Target, small ribosomal subunit protein uS4B from Alkaliphilus metalliredigens: MARMRQPRFKTCRRLGINVCGHPKAMKRADNGQVRDKRKLSSYGIQLLEKQRLRAYYEVMEKQFKIYVKAAIKDSETTGNSLIKKLECRLDNLVYRTGFGSSIRQARQMVVHGHILVNGKKVDRPSFAVSVGDDISLREKSRKNKIFIDNFLRNVDFSYPYIAKNEAGFSGQLIRMPERHEAPIEVNDHLVVEFYSKTI

Starting design, an 89-residue minibinder: MSVEEIEEALYRRAERLLEEIERAARRGRNGEDRHVIRQAKALVPSLLDMADFIREHRGDVTPDALDLLRSYYRYMDRRVERLIRELER

Computed backbone of the complex, before any changes:
């Protein structure tokens, strides 16, 4: 069978799709547990999905576990609750609103004090944004061409749970996201199952 | 399906989805098309990552992992087929 790796990578780059192969964080699969690393097991598949979800939001394992524990206590399915908690992080919503070209850039914008929540500076990337909160670019930071170009280019790429105000350089979380609206394509059940055996 | 068939099917689905994303992007975008394109773009790495993972473990797959992969493929195949139909609209 012909290998199709070259065409898919070229097309992915053209479409802005980031393909990194299976996560480098799979190296932590050797974290003291004895396993035949050549054997493909259910644990390995579950670990892959968990590491992929963590990598998307770039959240460290310690904090990720906290979200999982909180999601288990919610009345809705754990997977839906987990995604909603991750999606409503300030750094992620800054990215979703269109200020940063990546979640890393969005996080740096938060850490460096460029972001206001309800008119007040918030510099904690993990800040839990509530429904009704307004996320805006600090007025002094609106001179930064990169931030402005990103926001204006992305004004039409809104998510249904964010209401953007182009003139105000802001976005408001108008409701909680539905799971299917988040562009995170992992199998939530596998991620939850991974933690059901370890927590 | 065998583990080799699942690996190949995942690559084929990713390639087909990429073709449909590119075709839809050339037609222009409206609100609904942008959401569908965004979802489709997110699914491609998931398919490729799993296929690559299978390839790296070929030839030594536990029975429970094979059952899990069959369920995983059914789930992803339904997702891909739905997205392709929406992209073709």
């Amino acid at each position: 069978m012909a290998r199709m790796r070259q065409p898919r990578f070229k097309t992915c780059r053209r479409l802005g799709i980031n393909v990194c192969g299976h996560p480098k964080a799979m190296k932590r699969a050797d974290n003291g547990q004895v396993r035949d690393k050549r054997k493909l097991s259910s644990y390995g598949i579950q670990l892959l999905e968990k590491q992929r979800l963590r990598a998307y939001y770039e959240v460290m394992e310690k904090q990720f576990k906290i979200y999982v524990k909180a999601a288990i206590k919610d009345s809705e399915t754990t997977g839906n609750s987990l995604i909603k908690k991750l999606e409503c992080r300030l750094d992620n919503l800054v990215y979703r609103t269109g200020f940063g070209s990546s979640i890393r850039q969005a996080r740096q914008m938060v850490v460096h004090g460029h972001i206001l929540v309800n008119g007040k500076k918030v510099d904690r990337p993990s800040f839990a944004v509530s429904v009704g909160d307004d996320i805006s670019l600090r007025e002094k930071s609106r001179k930064n061409k990169i931030f402005i170009d990103n926001f204006l280019r992305n004004v039409d790429f809104s998510y249904p749970y964010i209401a953007k105000n182009e003139a105000g350089f802001s976005g408001q979380l108008i409701r909680m996201p539905e799971r299917h609206e988040a562009p995170i394509e992992v199998n939530d059940h596998l991620v939850v199952e991974f933690y059901s055996k370890t927590i | 399906m065998s583990v080799e068939e699942i690996e190949e099917a995942l690559y084929r689905r990713a390639e087909r989805l990429l073709e449909e994303i590119e075709r839809a992007a050339r037609r222009g975008r409206n609100g609904e098309d942008r959401h569908v394109i965004r979802q489709a773009k997110a699914l491609v790495p998931s398919l490729l990552d799993m296929a690559d993972f299978i390839r790296e473990h070929r030839g030594d797959v536990t029975p429970d992992a094979l059952d899990l992969l069959r369920s995983y493929y059914r789930y992803m195949d339904r997702r891909v087929e739905r997205l392709i139909r929406e992209l073709e609209r």

The binder began with three helices on the target. Helix 1 lay against target R8, T11, C12 and L15. Helix 2 ran from target F157 past E185 and R52 to L48, and the following loop and helix 3 covered target L40 and I45. All structures and effects described here were computed, not measured in experiments.

P45Q/V61I ranked about level with the starting design, which remained the working design. In helix 2, Q45 traded proline's packing on target I17 for a hydrogen bond to the backbone of target N18. In the loop, I61 touched target L40 just as valine had.

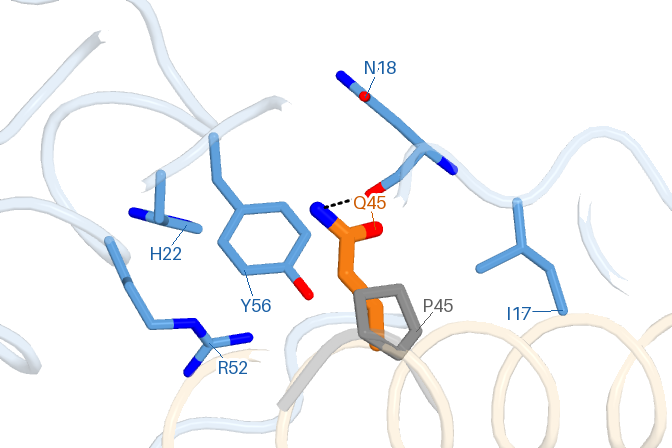
P45Q near target I17 and N18, with the old side chain gray, the new one orange and target residues blue. In every panel, a dashed line is a polar contact in that particular model; the text counts only contacts that most of the models share.

R58L/L69M came out behind in the prediction. Loop position 58 had made no steady contact, and leucine only grazed target R38. In helix 3, M69 kept target I45 but lost L40, which may have loosened the hydrophobic packing.

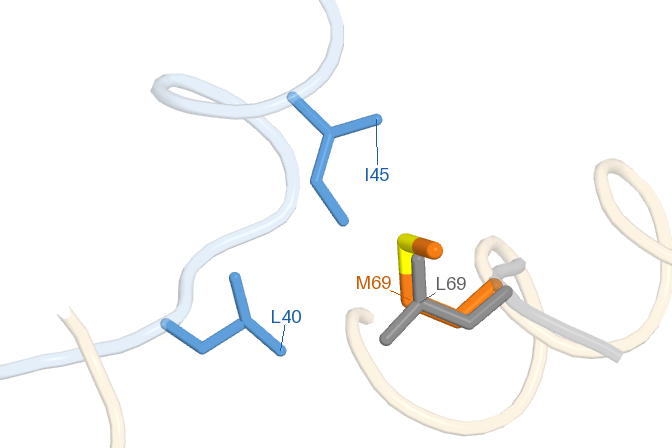
L69M with target L40 and I45.

R38M/R55Y left the ranking essentially unchanged and was not kept. Binder M38 packed on target F157 instead of Y159 and P183. Tyrosine at 55 removed a positive charge from beside target R5 but made little contact itself.

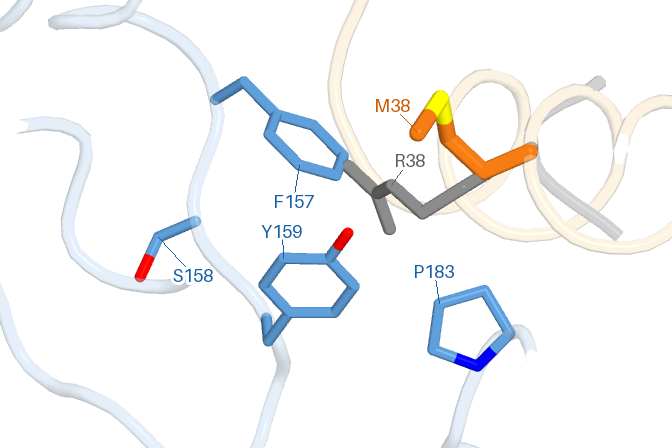
R38M with target F157, Y159 and P183.

L43K/A65M ranked far lower, and no reliable pose was obtained. Binder L43 had rested on target E185, and A65 on target L40 and S41. Methionine may have been too large for the alanine's space, but there were no new contacts with which to check this.

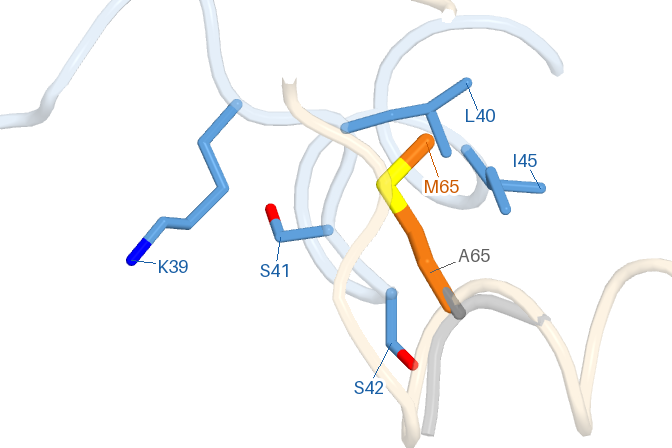
A65M laid onto the earlier design's pose, beside target L40 and S41.

Y75F/M76Y came out ahead and became the working design. Both helix 3 positions had contributed little contact. F75 now packed on target V186 and N187, while Y76 packed on target E49 and V186 and hydrogen-bonded to E49 and the N187 backbone. Tyrosine probably suited this partly polar surface because it offers both a ring and a hydroxyl.

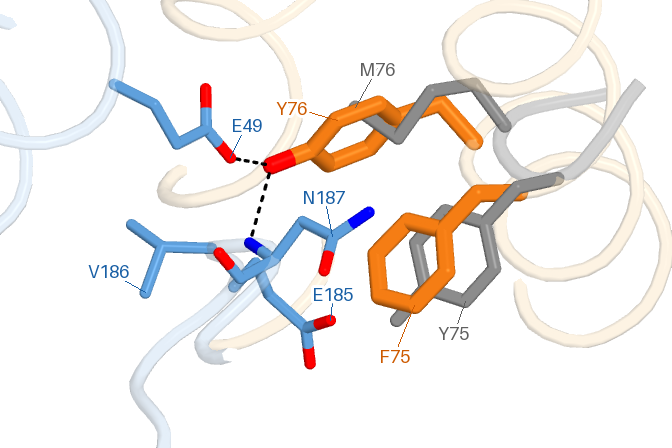
M76Y and Y75F with target E49, E185, V186 and N187.

L68E/L69F was computed to be strongly unfavorable. Binder E68 gained hydrogen bonds to target S42 and Q46, but placed a charge against hydrophobic I45 and L190 and near the like charge of E193, a plausible cost. Binder F69 reached target L40 as well as I45, while binder A65 lost its contact with L40.

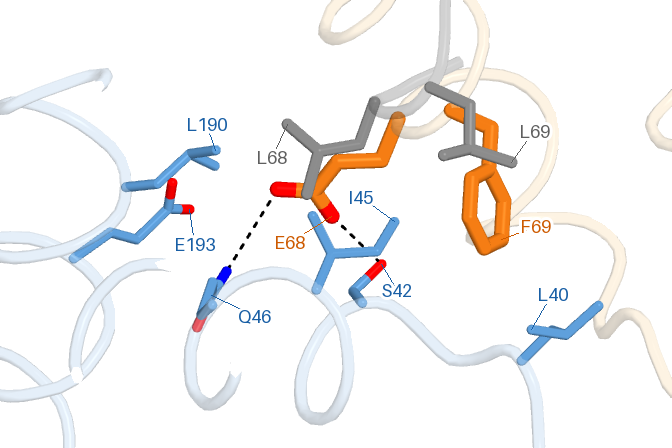
L68E and L69F with target L40, S42, I45, Q46, L190 and E193.

S46Y/E56A fell far behind the working design. Serine in helix 2 had hydrogen-bonded to target R52 and the E185 backbone; tyrosine packed on both and bonded to target E49 instead. Binder V44 and L48 lost their packing on target I17 and V19, suggesting that the ring crowded the helix. Position 56, previously in faint contact, gained a backbone bond to target D36.

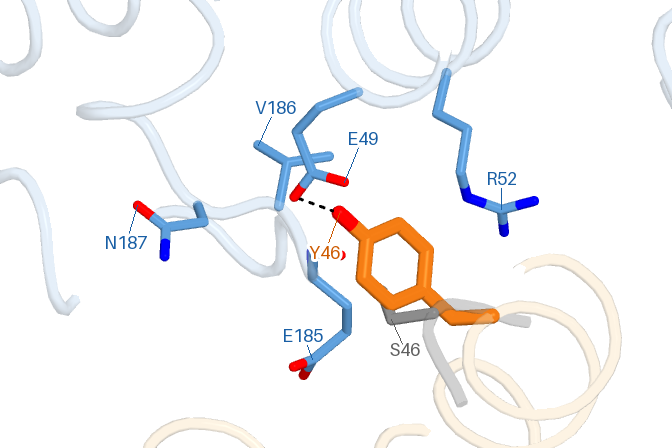
S46Y with target E49, R52, E185 and V186.

V44S/R79K ranked lower. Serine gave up the packing of binder V44 on target I17. Binder K79 formed a salt bridge with target E185, which arginine had only brushed, but the pose shifted and helix 1 lost its salt bridges to target R8 and R14. Losing the hydrophobic contact may have unsettled the fit.

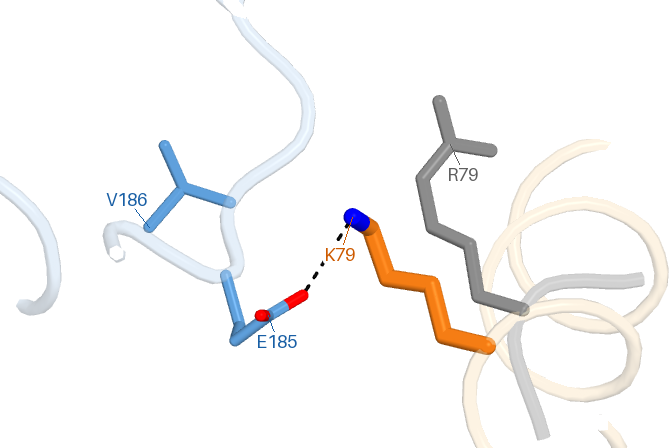
R79K with target E185 and V186.

E15D/Q39R ranked higher and was carried forward as the working design. The shorter D15 in helix 1 preserved the salt bridge to target R8. In helix 2, R39 kept glutamine's packing on target P183 and added a salt bridge to E185. This charge pairing was a likely source of the gain, although the swaps were not separated and binder S46 lost its hydrogen bonds.

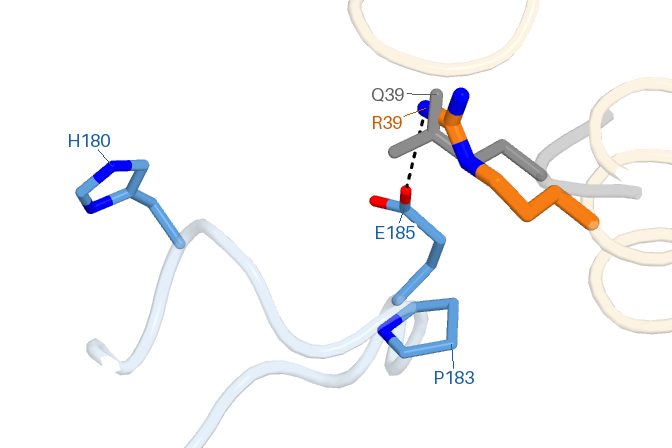
Q39R with target H180, P183 and E185.

D15E/P45Q was computed to be unfavorable. The restored binder E15 scarcely reached target R8, and the salt bridge was lost. Q45 again bonded to the target N18 backbone, but gave up proline's contact with V19. Since P45Q had earlier been part of a neutral variant, the broken bridge was the more suggestive change.

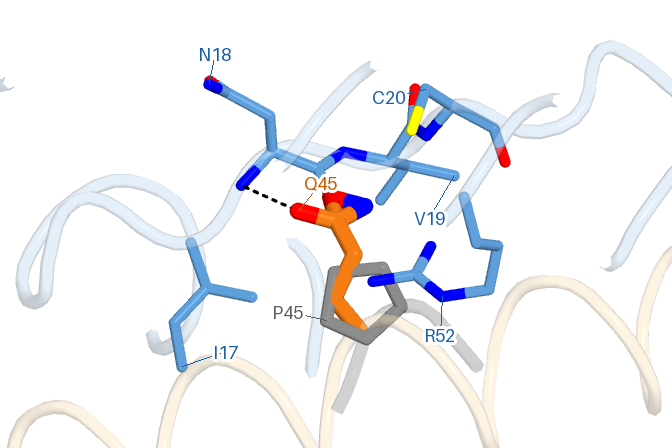
P45Q with target I17, N18, V19 and R52.

R34K/D60N came out behind. Arginine at the start of helix 2 had hydrogen-bonded to target N154 and the R153 backbone, despite the like charge of R153. Lysine kept the charge but lost those bonds, perhaps for lack of the guanidinium group. Binder N60 retained the loop's backbone bond to target L40 and added a bond to the target R38 backbone.

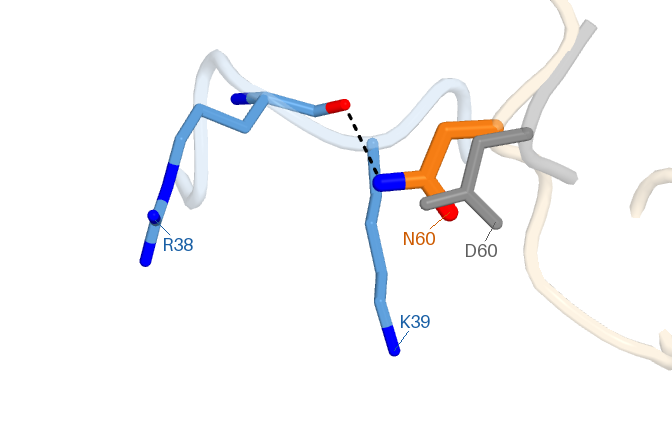
D60N with target R38 and K39.

With R34G/D49P, the design also ranked lower. Binder G34 made no steady contact. Binder P49 packed on target V19 and G21 but could not replace aspartate's salt bridge to R52 or hydrogen bond to H22. Both residues also tend to destabilize helices, so either swap could have been responsible.

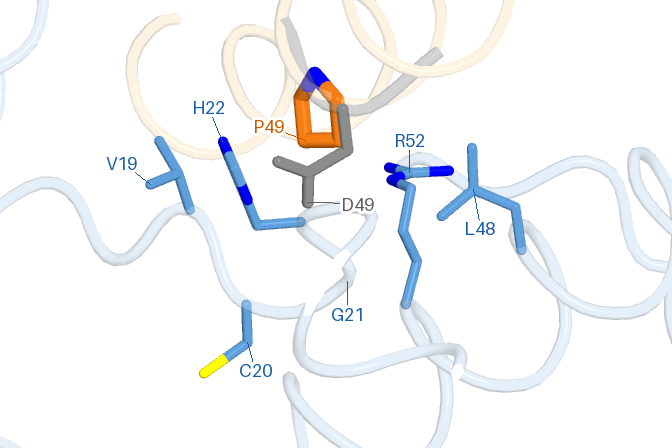
D49P with target V19, G21, H22 and R52.

L18Q/M50H ranked far lower. Binder L18 had packed on target R8, T11 and C12, and M50 on target I45 and L48. The pose shifted, leaving Q18 on target F9, while H50 lost I45 and bonded to target E49. Making both nonpolar contacts polar probably dislodged the binder.

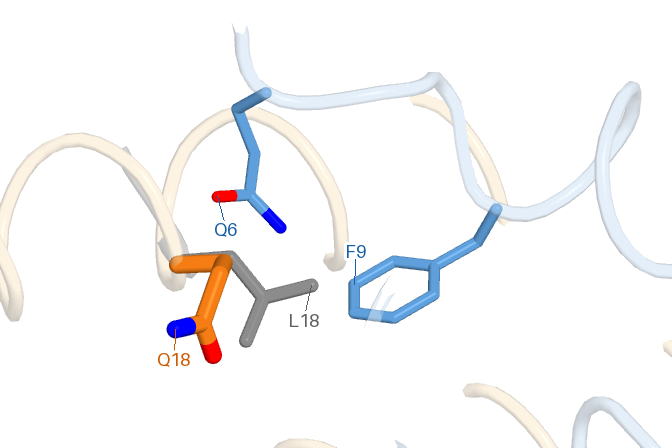
L18Q with target Q6 and F9, the old binder laid onto the new pose.

R34I/F75L was unfavorable in the prediction. Binder I34 packed on target F157 but lacked arginine's hydrogen bonds, and binder L75 kept target N187 while losing V186. Each replacement of R34 had thus accompanied a decline, though always alongside another swap.

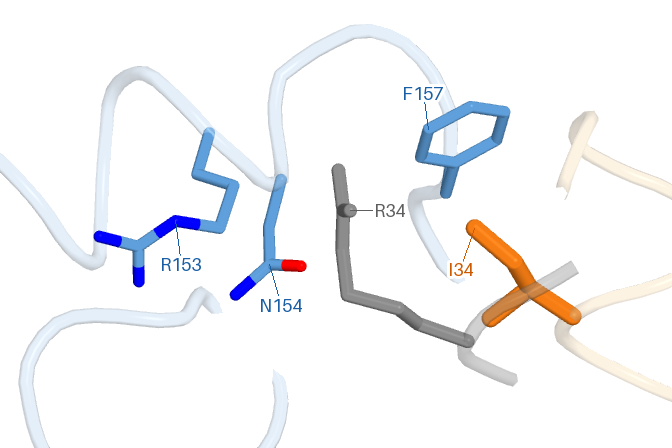
R34I with target R153, N154 and F157.

V61I/Y76A came out far behind. Binder I61 again packed on target L40, whereas A76 lost tyrosine's contacts with target E49 and the E185 backbone. Because V61I had appeared in a neutral variant, removal of the tyrosine was the likelier cause.

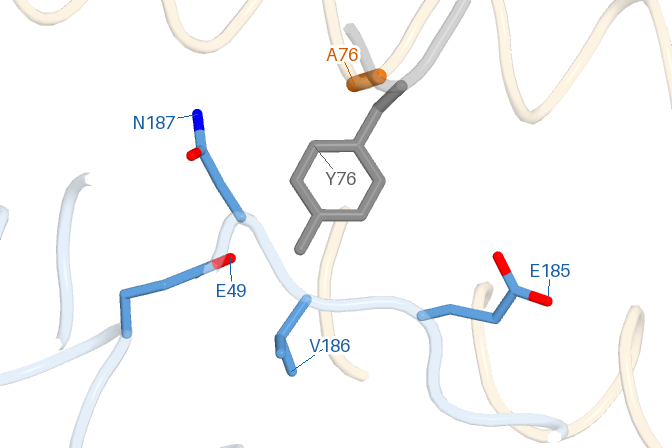
Y76A with target E49, E185, V186 and N187.

F53W/V61F was computed to be highly unfavorable, and its pose could not be modelled with confidence. Binder F53 had fitted against target L40, G44 and L48, with binder V61 also on L40. Enlarging both may have overfilled that space.

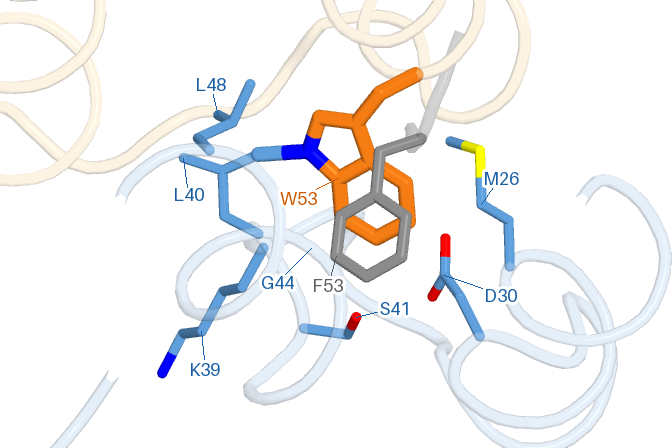
F53W with target L40, G44 and L48.

I21M/D60E ranked lower. Binder M21 reached target I17 in addition to L15, and binder E60 added a salt bridge to target K39. These contacts did not explain the decline, although elsewhere binder G31 and H35 lost hydrogen bonds to target D156 and Y159.

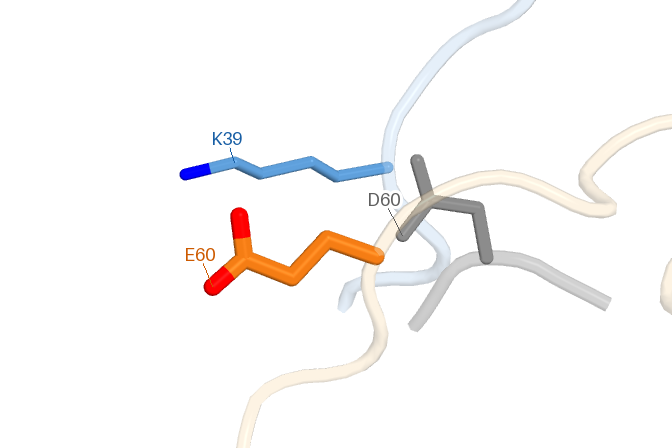
D60E with target K39, the old binder laid onto the new pose.

The best design carried E15D/Q39R/Y75F/M76Y. It ranked far higher than the start, and its interface was predicted with confidence.

Final design: MSVEEIEEALYRRADRLLEEIERAARRGRNGEDRHVIRRAKALVPSLLDMADFIREHRGDVTPDALDLLRSYYRFYDRRVERLIRELER

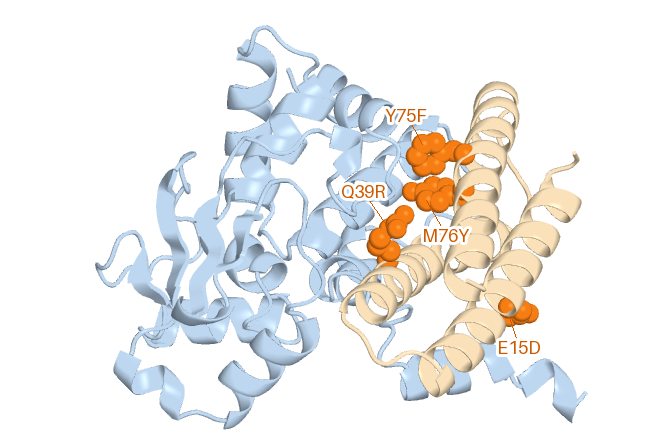
The final complex, with the target pale blue, the binder pale orange and side chains that differ from the start as orange spheres.

Overall, the predictions favored a close hydrophobic fit bordered by matched charges, although paired swaps left each position's role an inference. Nonpolar binder L18 and V44 suited the target surface from T11 to I17, while M50, F53, A65, L68 and L69 covered target L40, I45 and L48. Aromatic residues were favored at binder 75 and 76, particularly a tyrosine able to bond to target E49. Target R8 and R52 paired with binder D15 and D49, target E185 with binder R39, and target R153 and N154 with the hydrogen-bonding binder R34. The predictions argued against polar or charged groups in the hydrophobic patches, added bulk at binder 46, 53 or 65, and loss of the aromatic ring at 76. An extra hydrogen bond or salt bridge did not by itself ensure a higher ranking.